The binder covers a mostly helical surface on a post-transcriptional regulator from Cytobacillus, where hydrophobic side chains lie among glutamates, lysines and serines.

The target's sequence is: MNISHTYDHLRIELQPVLQSKLEEFSLLEYGEVAEQDLWNFLVRKKWKNAVENKKISEIVQDIMAIKVGEYFNYATVESLKGAEFVFDDKDELRELLK

The starting design is an 82-residue minibinder: SRYRYVGPDALLIVRLDENGNLLPPGYFFDSARLQRGFSDRIIEEFIREFREALRRAKNPEDRRRIEEAIRVLEEELRRRRQ

Every structure and binding effect here is computed, and none is measured. Each variant is compared with its parent, the best design so far, and its mutations carry forward only if it does better. Residues belong to the binder unless marked as the target's.

## Positions 15, 38 and 46

Where does R15->T, F38->V, F46->I land relative to the parent? Far below it in predicted binding. In the parent, loop residues R15 and F38 rest on target Q61 and P16, while F46 in helix 2 covers target I56, S57 and V60. The variant cannot be placed reliably, perhaps because smaller side chains leave gaps.

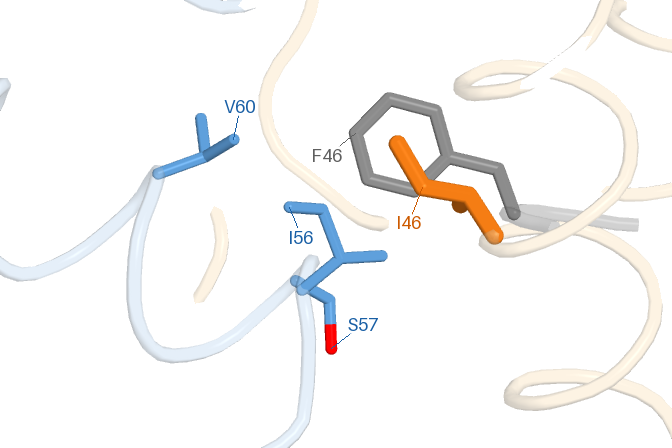
F46->I is shown beside target I56, S57 and V60, with the old side chain gray, the new one orange and target residues blue. Throughout, dashed lines are the polar contacts of just the one model drawn; the description keeps to bonds found in a majority of the models.

## Positions 3, 41 and 45

How do Y3->L, R41->D and E45->F alter the interaction? They sharply diminish it in the prediction, leaving its geometry uncertain. Y3 has no stable contact, but in helix 2, E45 touches target I56 and R41 forms a salt bridge with target E13. Aspartate probably turns that attraction into repulsion.

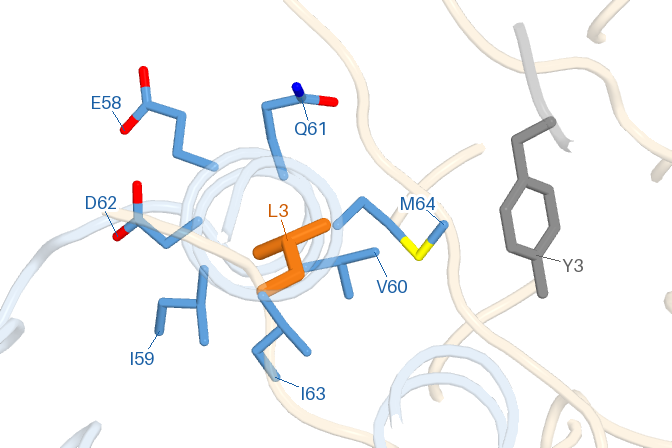
Y3->L is overlaid on the parent's pose, with target E58 through M64.

## Positions 39, 49 and 52

True or false: with S39->D, E49->D and E52->Q, predicted binding falls? True, steeply, and no clear pose emerges. Loop residue S39 hydrogen-bonds to target E13, which aspartate may repel. In helix 2, E52 only grazes target K55, but E49 hydrogen-bonds to target S57 and the backbone of target I56 and S57, possibly beyond aspartate's reach.

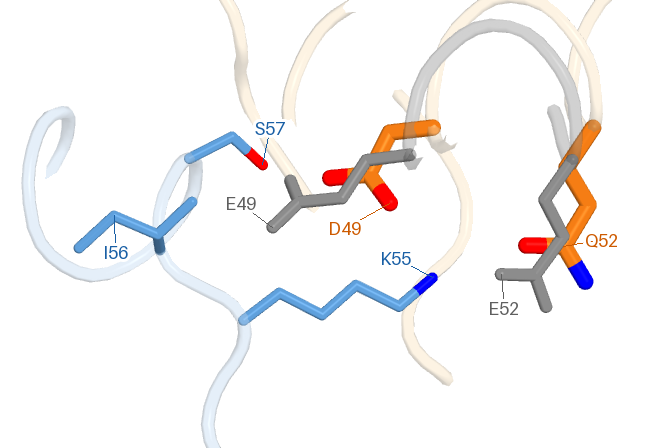
E49->D and E52->Q are overlaid on the parent's pose near target K55, I56 and S57.

## Positions 3 and 49

Where does Y3->G with E49->R land? Far below the parent, the prediction says, with no dependable placement. Arginine cannot accept hydrogen bonds from the target backbone as glutamate can, though glycine may also loosen its own loop.

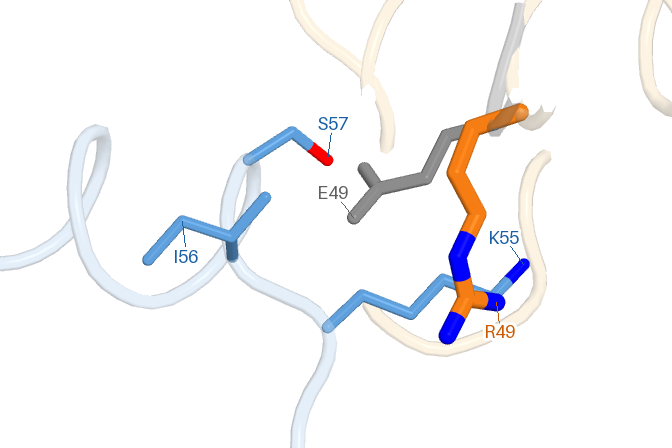
E49->R is overlaid on the parent's pose near target K55, I56 and S57.

## Positions 3, 33, 37 and 45

What do Y3->M, R33->I, G37->L and E45->V do to the interaction? It is predicted to weaken greatly, and the pose is unresolved. In helix 1, isoleucine cannot keep R33's salt bridge to target E23, and leucine may crowd target P16, which G37 just brushes.

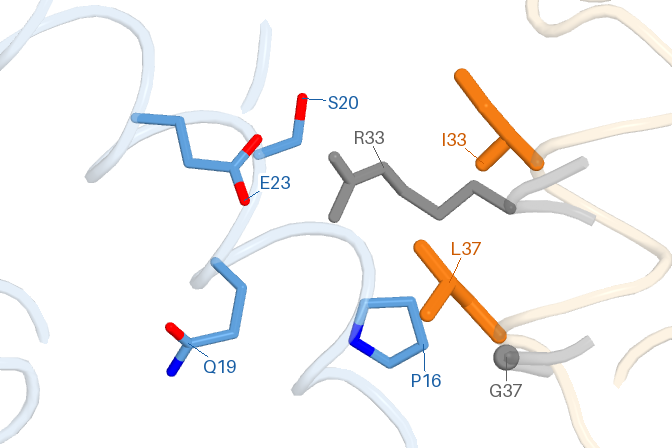
R33->I and G37->L appear with target P16, Q19, S20 and E23.

## Positions 49 and 52

Is it true that E49->W with E52->Q lowers predicted binding? Yes, by a wide margin. There is no trustworthy pose to inspect, but a bulky, neutral tryptophan seems a poor substitute for the hydrogen-bonding carboxylate at target I56 and S57.

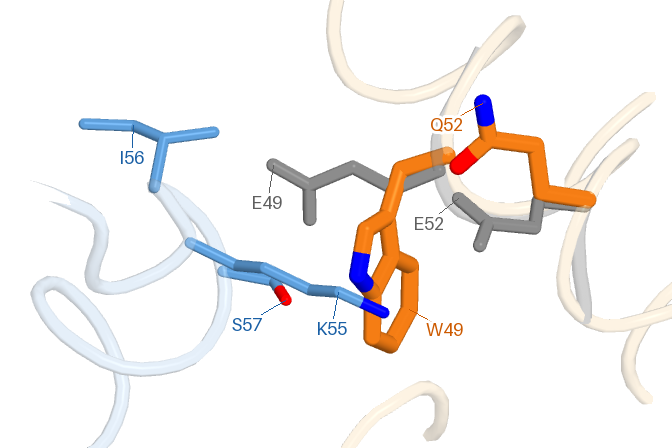
E49->W and E52->Q are superimposed on the parent's pose beside target K55, I56 and S57.

## Positions 15 and 46

Where does R15->N with F46->N stand? Far behind the parent in computed binding, with its position in doubt. Asparagine is short and polar, so it likely replaces neither arginine's reach to target Q61 nor the ring's cover over target I56 and V60.

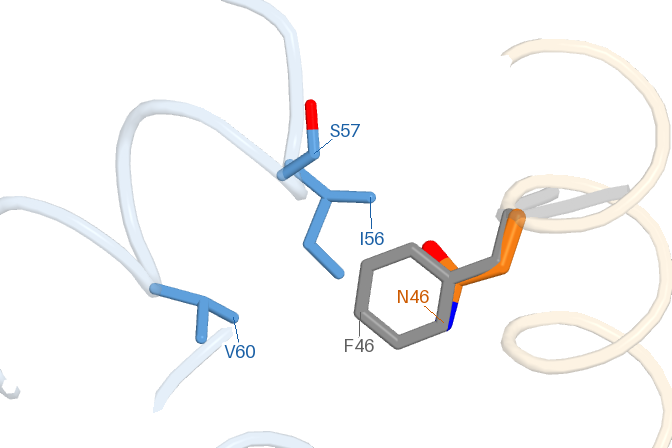
F46->N appears with target I56, S57 and V60.

## Positions 1, 3 and 36

How do S1->P, Y3->F and R36->P affect the interaction? The modelled interaction weakens and loses its defined pose. None of these residues steadily touches the target in the parent, so contacts offer no explanation. Proline may disturb helix 1.

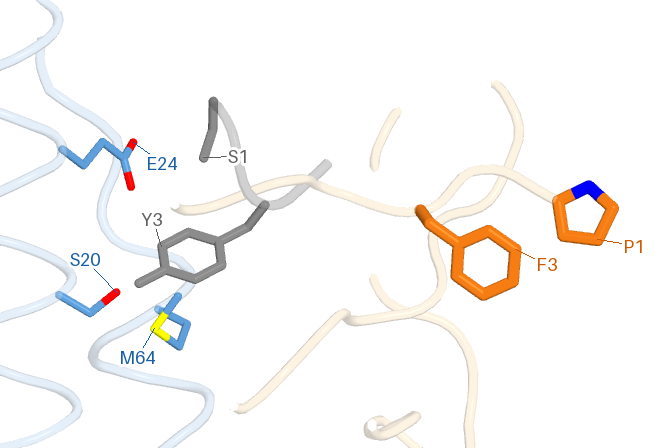
Y3->F and S1->P are overlaid on the parent's pose, with target S20, E24 and M64.

## Positions 15, 33 and 38

True or false: R15->A, R33->Q and F38->N reduce expected binding? True, and the placement becomes unreliable. Alanine offers target Q61 little surface, glutamine lacks the charge to pair with target E23, and asparagine is a polar partner for target P16. Any of these could contribute.

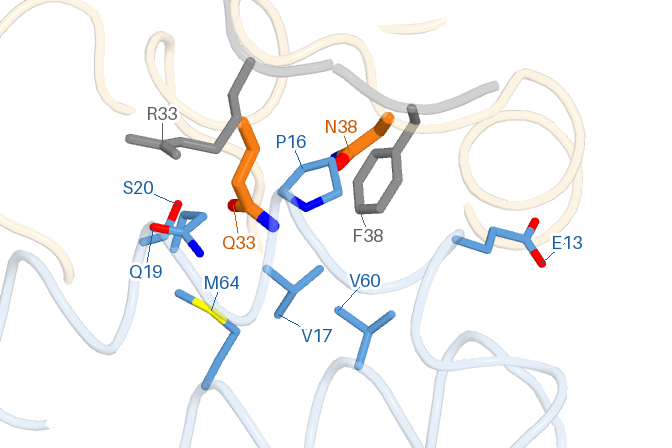
R33->Q and F38->N appear with target residues including P16, V17 and S20.

## Positions 38, 46 and 49

Where does F38->Y, F46->Y, E49->W land? Far below the parent in the prediction, without a settled pose. Both rings survive, but their new hydroxyls may be costly to bury, and tryptophan again removes the carboxylate that holds the target backbone.

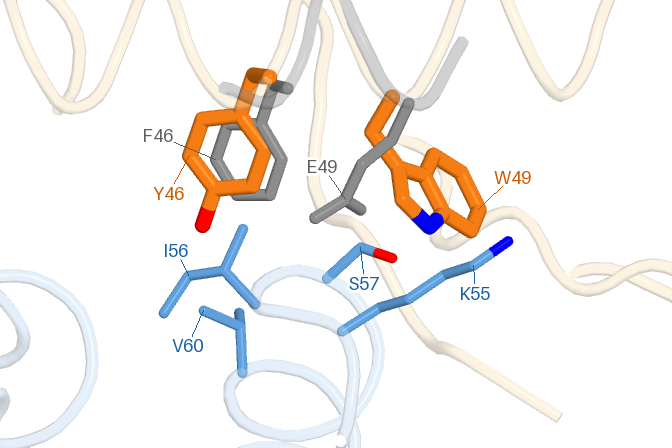
F46->Y and E49->W are overlaid on the parent's pose near target K55, I56, S57 and V60.

## Positions 2, 13, 45 and 46

How do R2->Q, I13->V, E45->D and F46->T change the interaction? It is computed to be much weaker, with no clear arrangement. R2 and I13 make little or no contact, so shortening the helix 2 side chains over target I56 is the likelier cause.

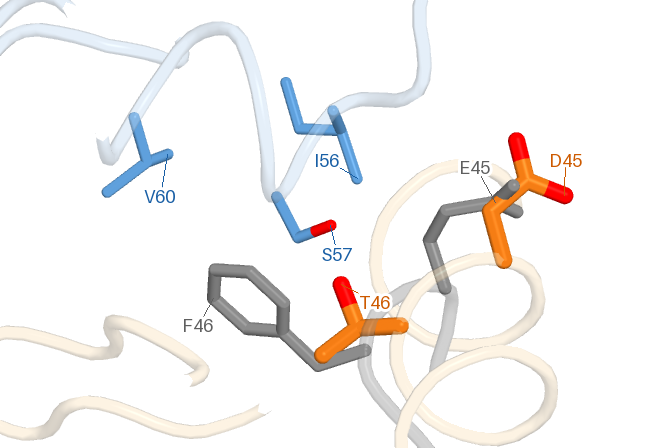
F46->T and E45->D appear with target I56, S57 and V60.

## Positions 33 and 46

Is it true that R33->S with F46->H weakens predicted binding? It is, and the pose is uncertain. Serine gives up the salt bridge to target E23, while histidine's more polar ring may suit target I56 and V60 less well.

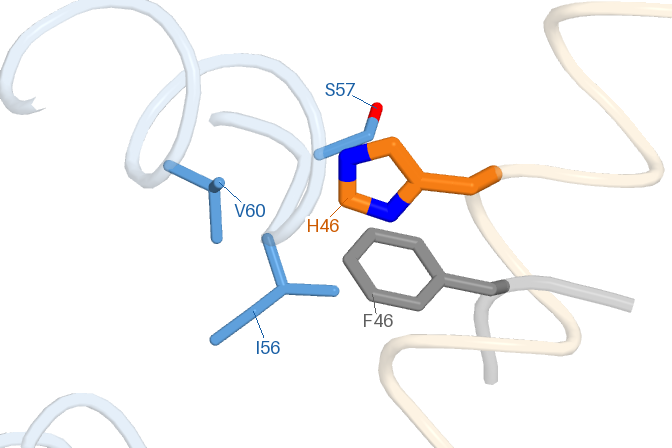
F46->H appears with target I56, S57 and V60.

## Positions 11, 13, 26 and 28

Where does L11->F, I13->A, G26->M, F28->Y land? Above the parent in predicted binding, so all four loop mutations carry forward. The binder shifts: where I13 only skimmed target M64, A13 sits against target S57 and Q61. M26 and Y28, at previously unengaged positions, meet target A65 and M64 respectively, and unchanged F29 reaches target L27. F11 has no stable contact. The broader hydrophobic footprint plausibly helps, though no single mutation can take the credit.

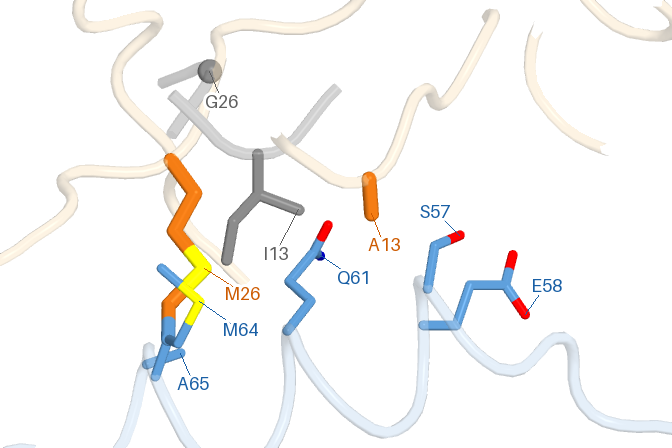
I13->A and G26->M appear with target S57, Q61, M64 and A65, the old binder overlaid on the new pose.

## Positions 30, 33 and 49

What do D30->Y, R33->K and E49->P do to the interaction? They greatly diminish it in the prediction, leaving no reliable pose. Removing D30's negative charge near target E23 looks attractive, but proline sacrifices E49's hydrogen bonds and may kink helix 2. Lysine may also pair differently with target E23.

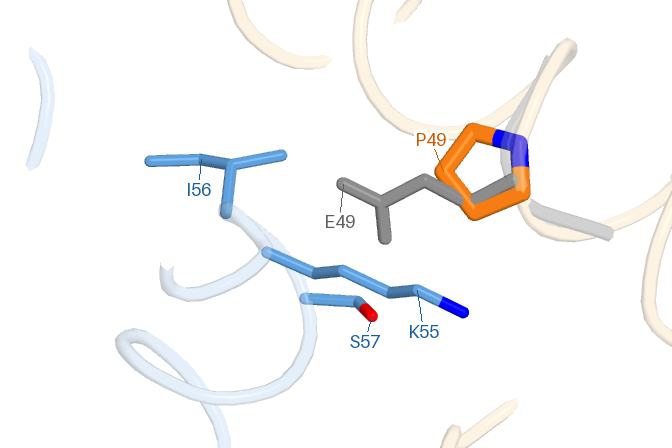
E49->P is overlaid on the parent's pose near target K55, I56 and S57.

## Positions 31 and 34

True or false: with S31->T and L34->V, predicted binding falls? False; it improves, making this the new parent. In helix 1, L34 touches target P16, V17 and M64, whereas V34 keeps only target V17. Position 31 stays out of steady contact, and Y3 now meets target L27. The smaller valine may let its neighbors settle, but the contacts do not clearly explain the gain.

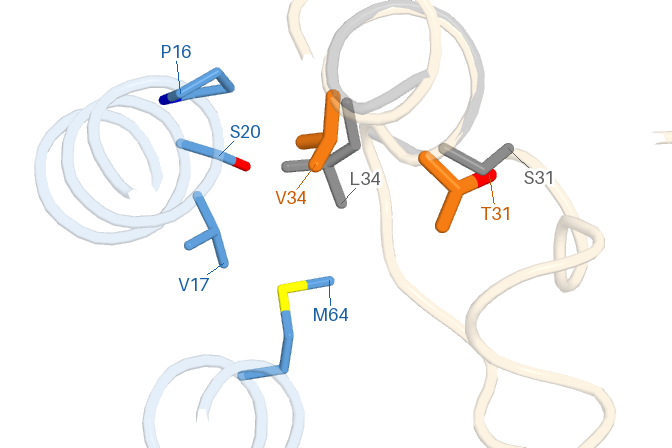
L34->V and S31->T appear with target P16, V17, S20 and M64.

## Positions 10, 35 and 57

Where does A10->V, Q35->M, A57->V stand? Ahead in computed binding, so it becomes the parent. None of these positions steadily touches the target, before or after. Elsewhere, F11 gains a backbone hydrogen bond to target Q61, L12 leans on that same glutamine, and Y28 settles against target S20. Packing is lost between Y3 and target L27, R15 and target Q61, and E49 and target I56. The benefit is presumably indirect, perhaps through the shape of the loops.

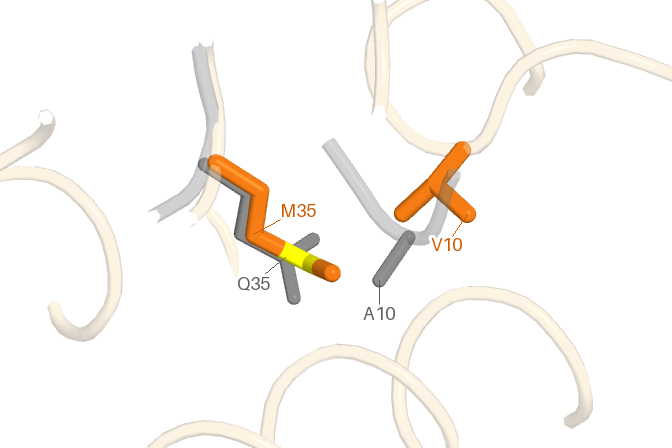
A10->V and Q35->M are shown with no target residue near enough to draw.

## Positions 11 and 45

How do F11->G and E45->G alter the interaction? It is predicted to weaken greatly. Position 11 loses its backbone bond to target Q61 and its contact with target M64, and position 45 now hardly reaches target I56. The binder shifts, breaking V14's backbone bond to target Q61 and Y28's hold on target S20. Glycine's flexibility may unsettle both loop and helix.

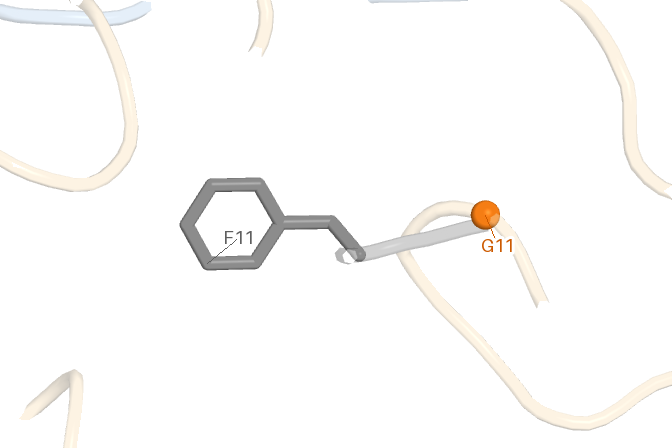
F11->G is shown with the old binder overlaid on the new pose and no target residue close enough to draw.

## Positions 30, 38, 41 and 46

Is it true that D30->N, F38->H, R41->K and F46->V lower expected binding? Yes, severely, and the binder has no convincing placement. In the parent, F38 covers target P16, V17 and V60, and F46 covers target S57 and V60. Losing that hydrophobic bulk probably matters more than the milder swaps facing target S20 and E13.

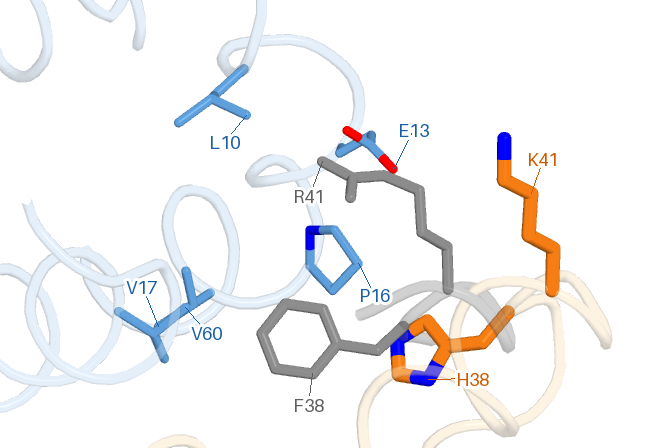
F38->H and R41->K are overlaid on the parent's pose near target E13, P16, V17 and V60.

## Positions 28, 29 and 34

Where does Y28->F, F29->E, V34->P land? Far below the parent in predicted binding. Lacking the hydroxyl, F28 loses the hydrogen bonds to target S20 and the backbone of target K21. E29 abandons target E24 and L27, possibly through charge repulsion, and P34 trades target V17 and M64 for target P16. In the shifted pose F46 reaches target I56, but F11 and V14 lose their bonds to target Q61, as does D30 to target S20.

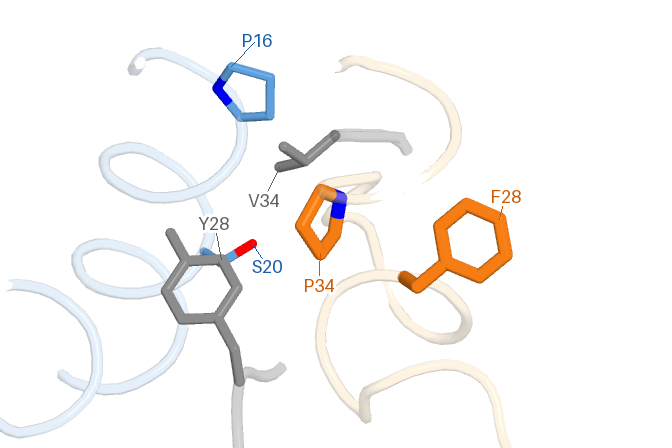
Y28->F and V34->P appear with target P16 and S20, the old binder overlaid on the new pose.

## What this target wants

The best design is the variant that adds A10->V, Q35->M and A57->V to the earlier L11->F, I13->A, G26->M, F28->Y, S31->T and L34->V. It is predicted to bind far better than the start.

Its sequence is: SRYRYVGPDVFLAVRLDENGNLLPPMYYFDTARVMRGFSDRIIEEFIREFREALRRVKNPEDRRRIEEAIRVLEEELRRRRQ

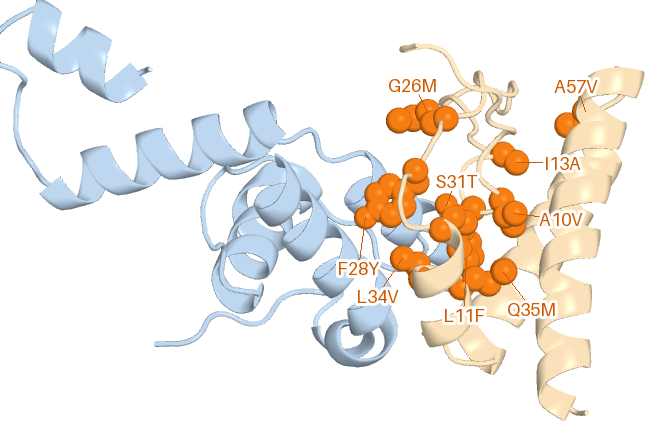
The final complex shows the target in pale blue and the binder in pale orange, with side chains that differ from the start as orange spheres.

The predictions favor a hydrophobic center, with phenylalanines at 38 and 46 and a compact valine at 34 covering target P16, V17, V60 and M64. Around it they favor arginines at 33 and 41 for target E23 and E13, and a glutamate at 49 for the backbone of target I56 and S57. The loops widen the interface: F11 and V14 make backbone bonds to target Q61, tyrosine at 28 bonds to target S20 and K21, and nonpolar M26 and F29 cover target A65 and L27.

Because the mutations come in groups, these preferences are inferences. Still, the predictions argue against small or polar replacements at 38 and 46, giving up the charge pairs or E49, prolines in the helices, and glycines at contact positions.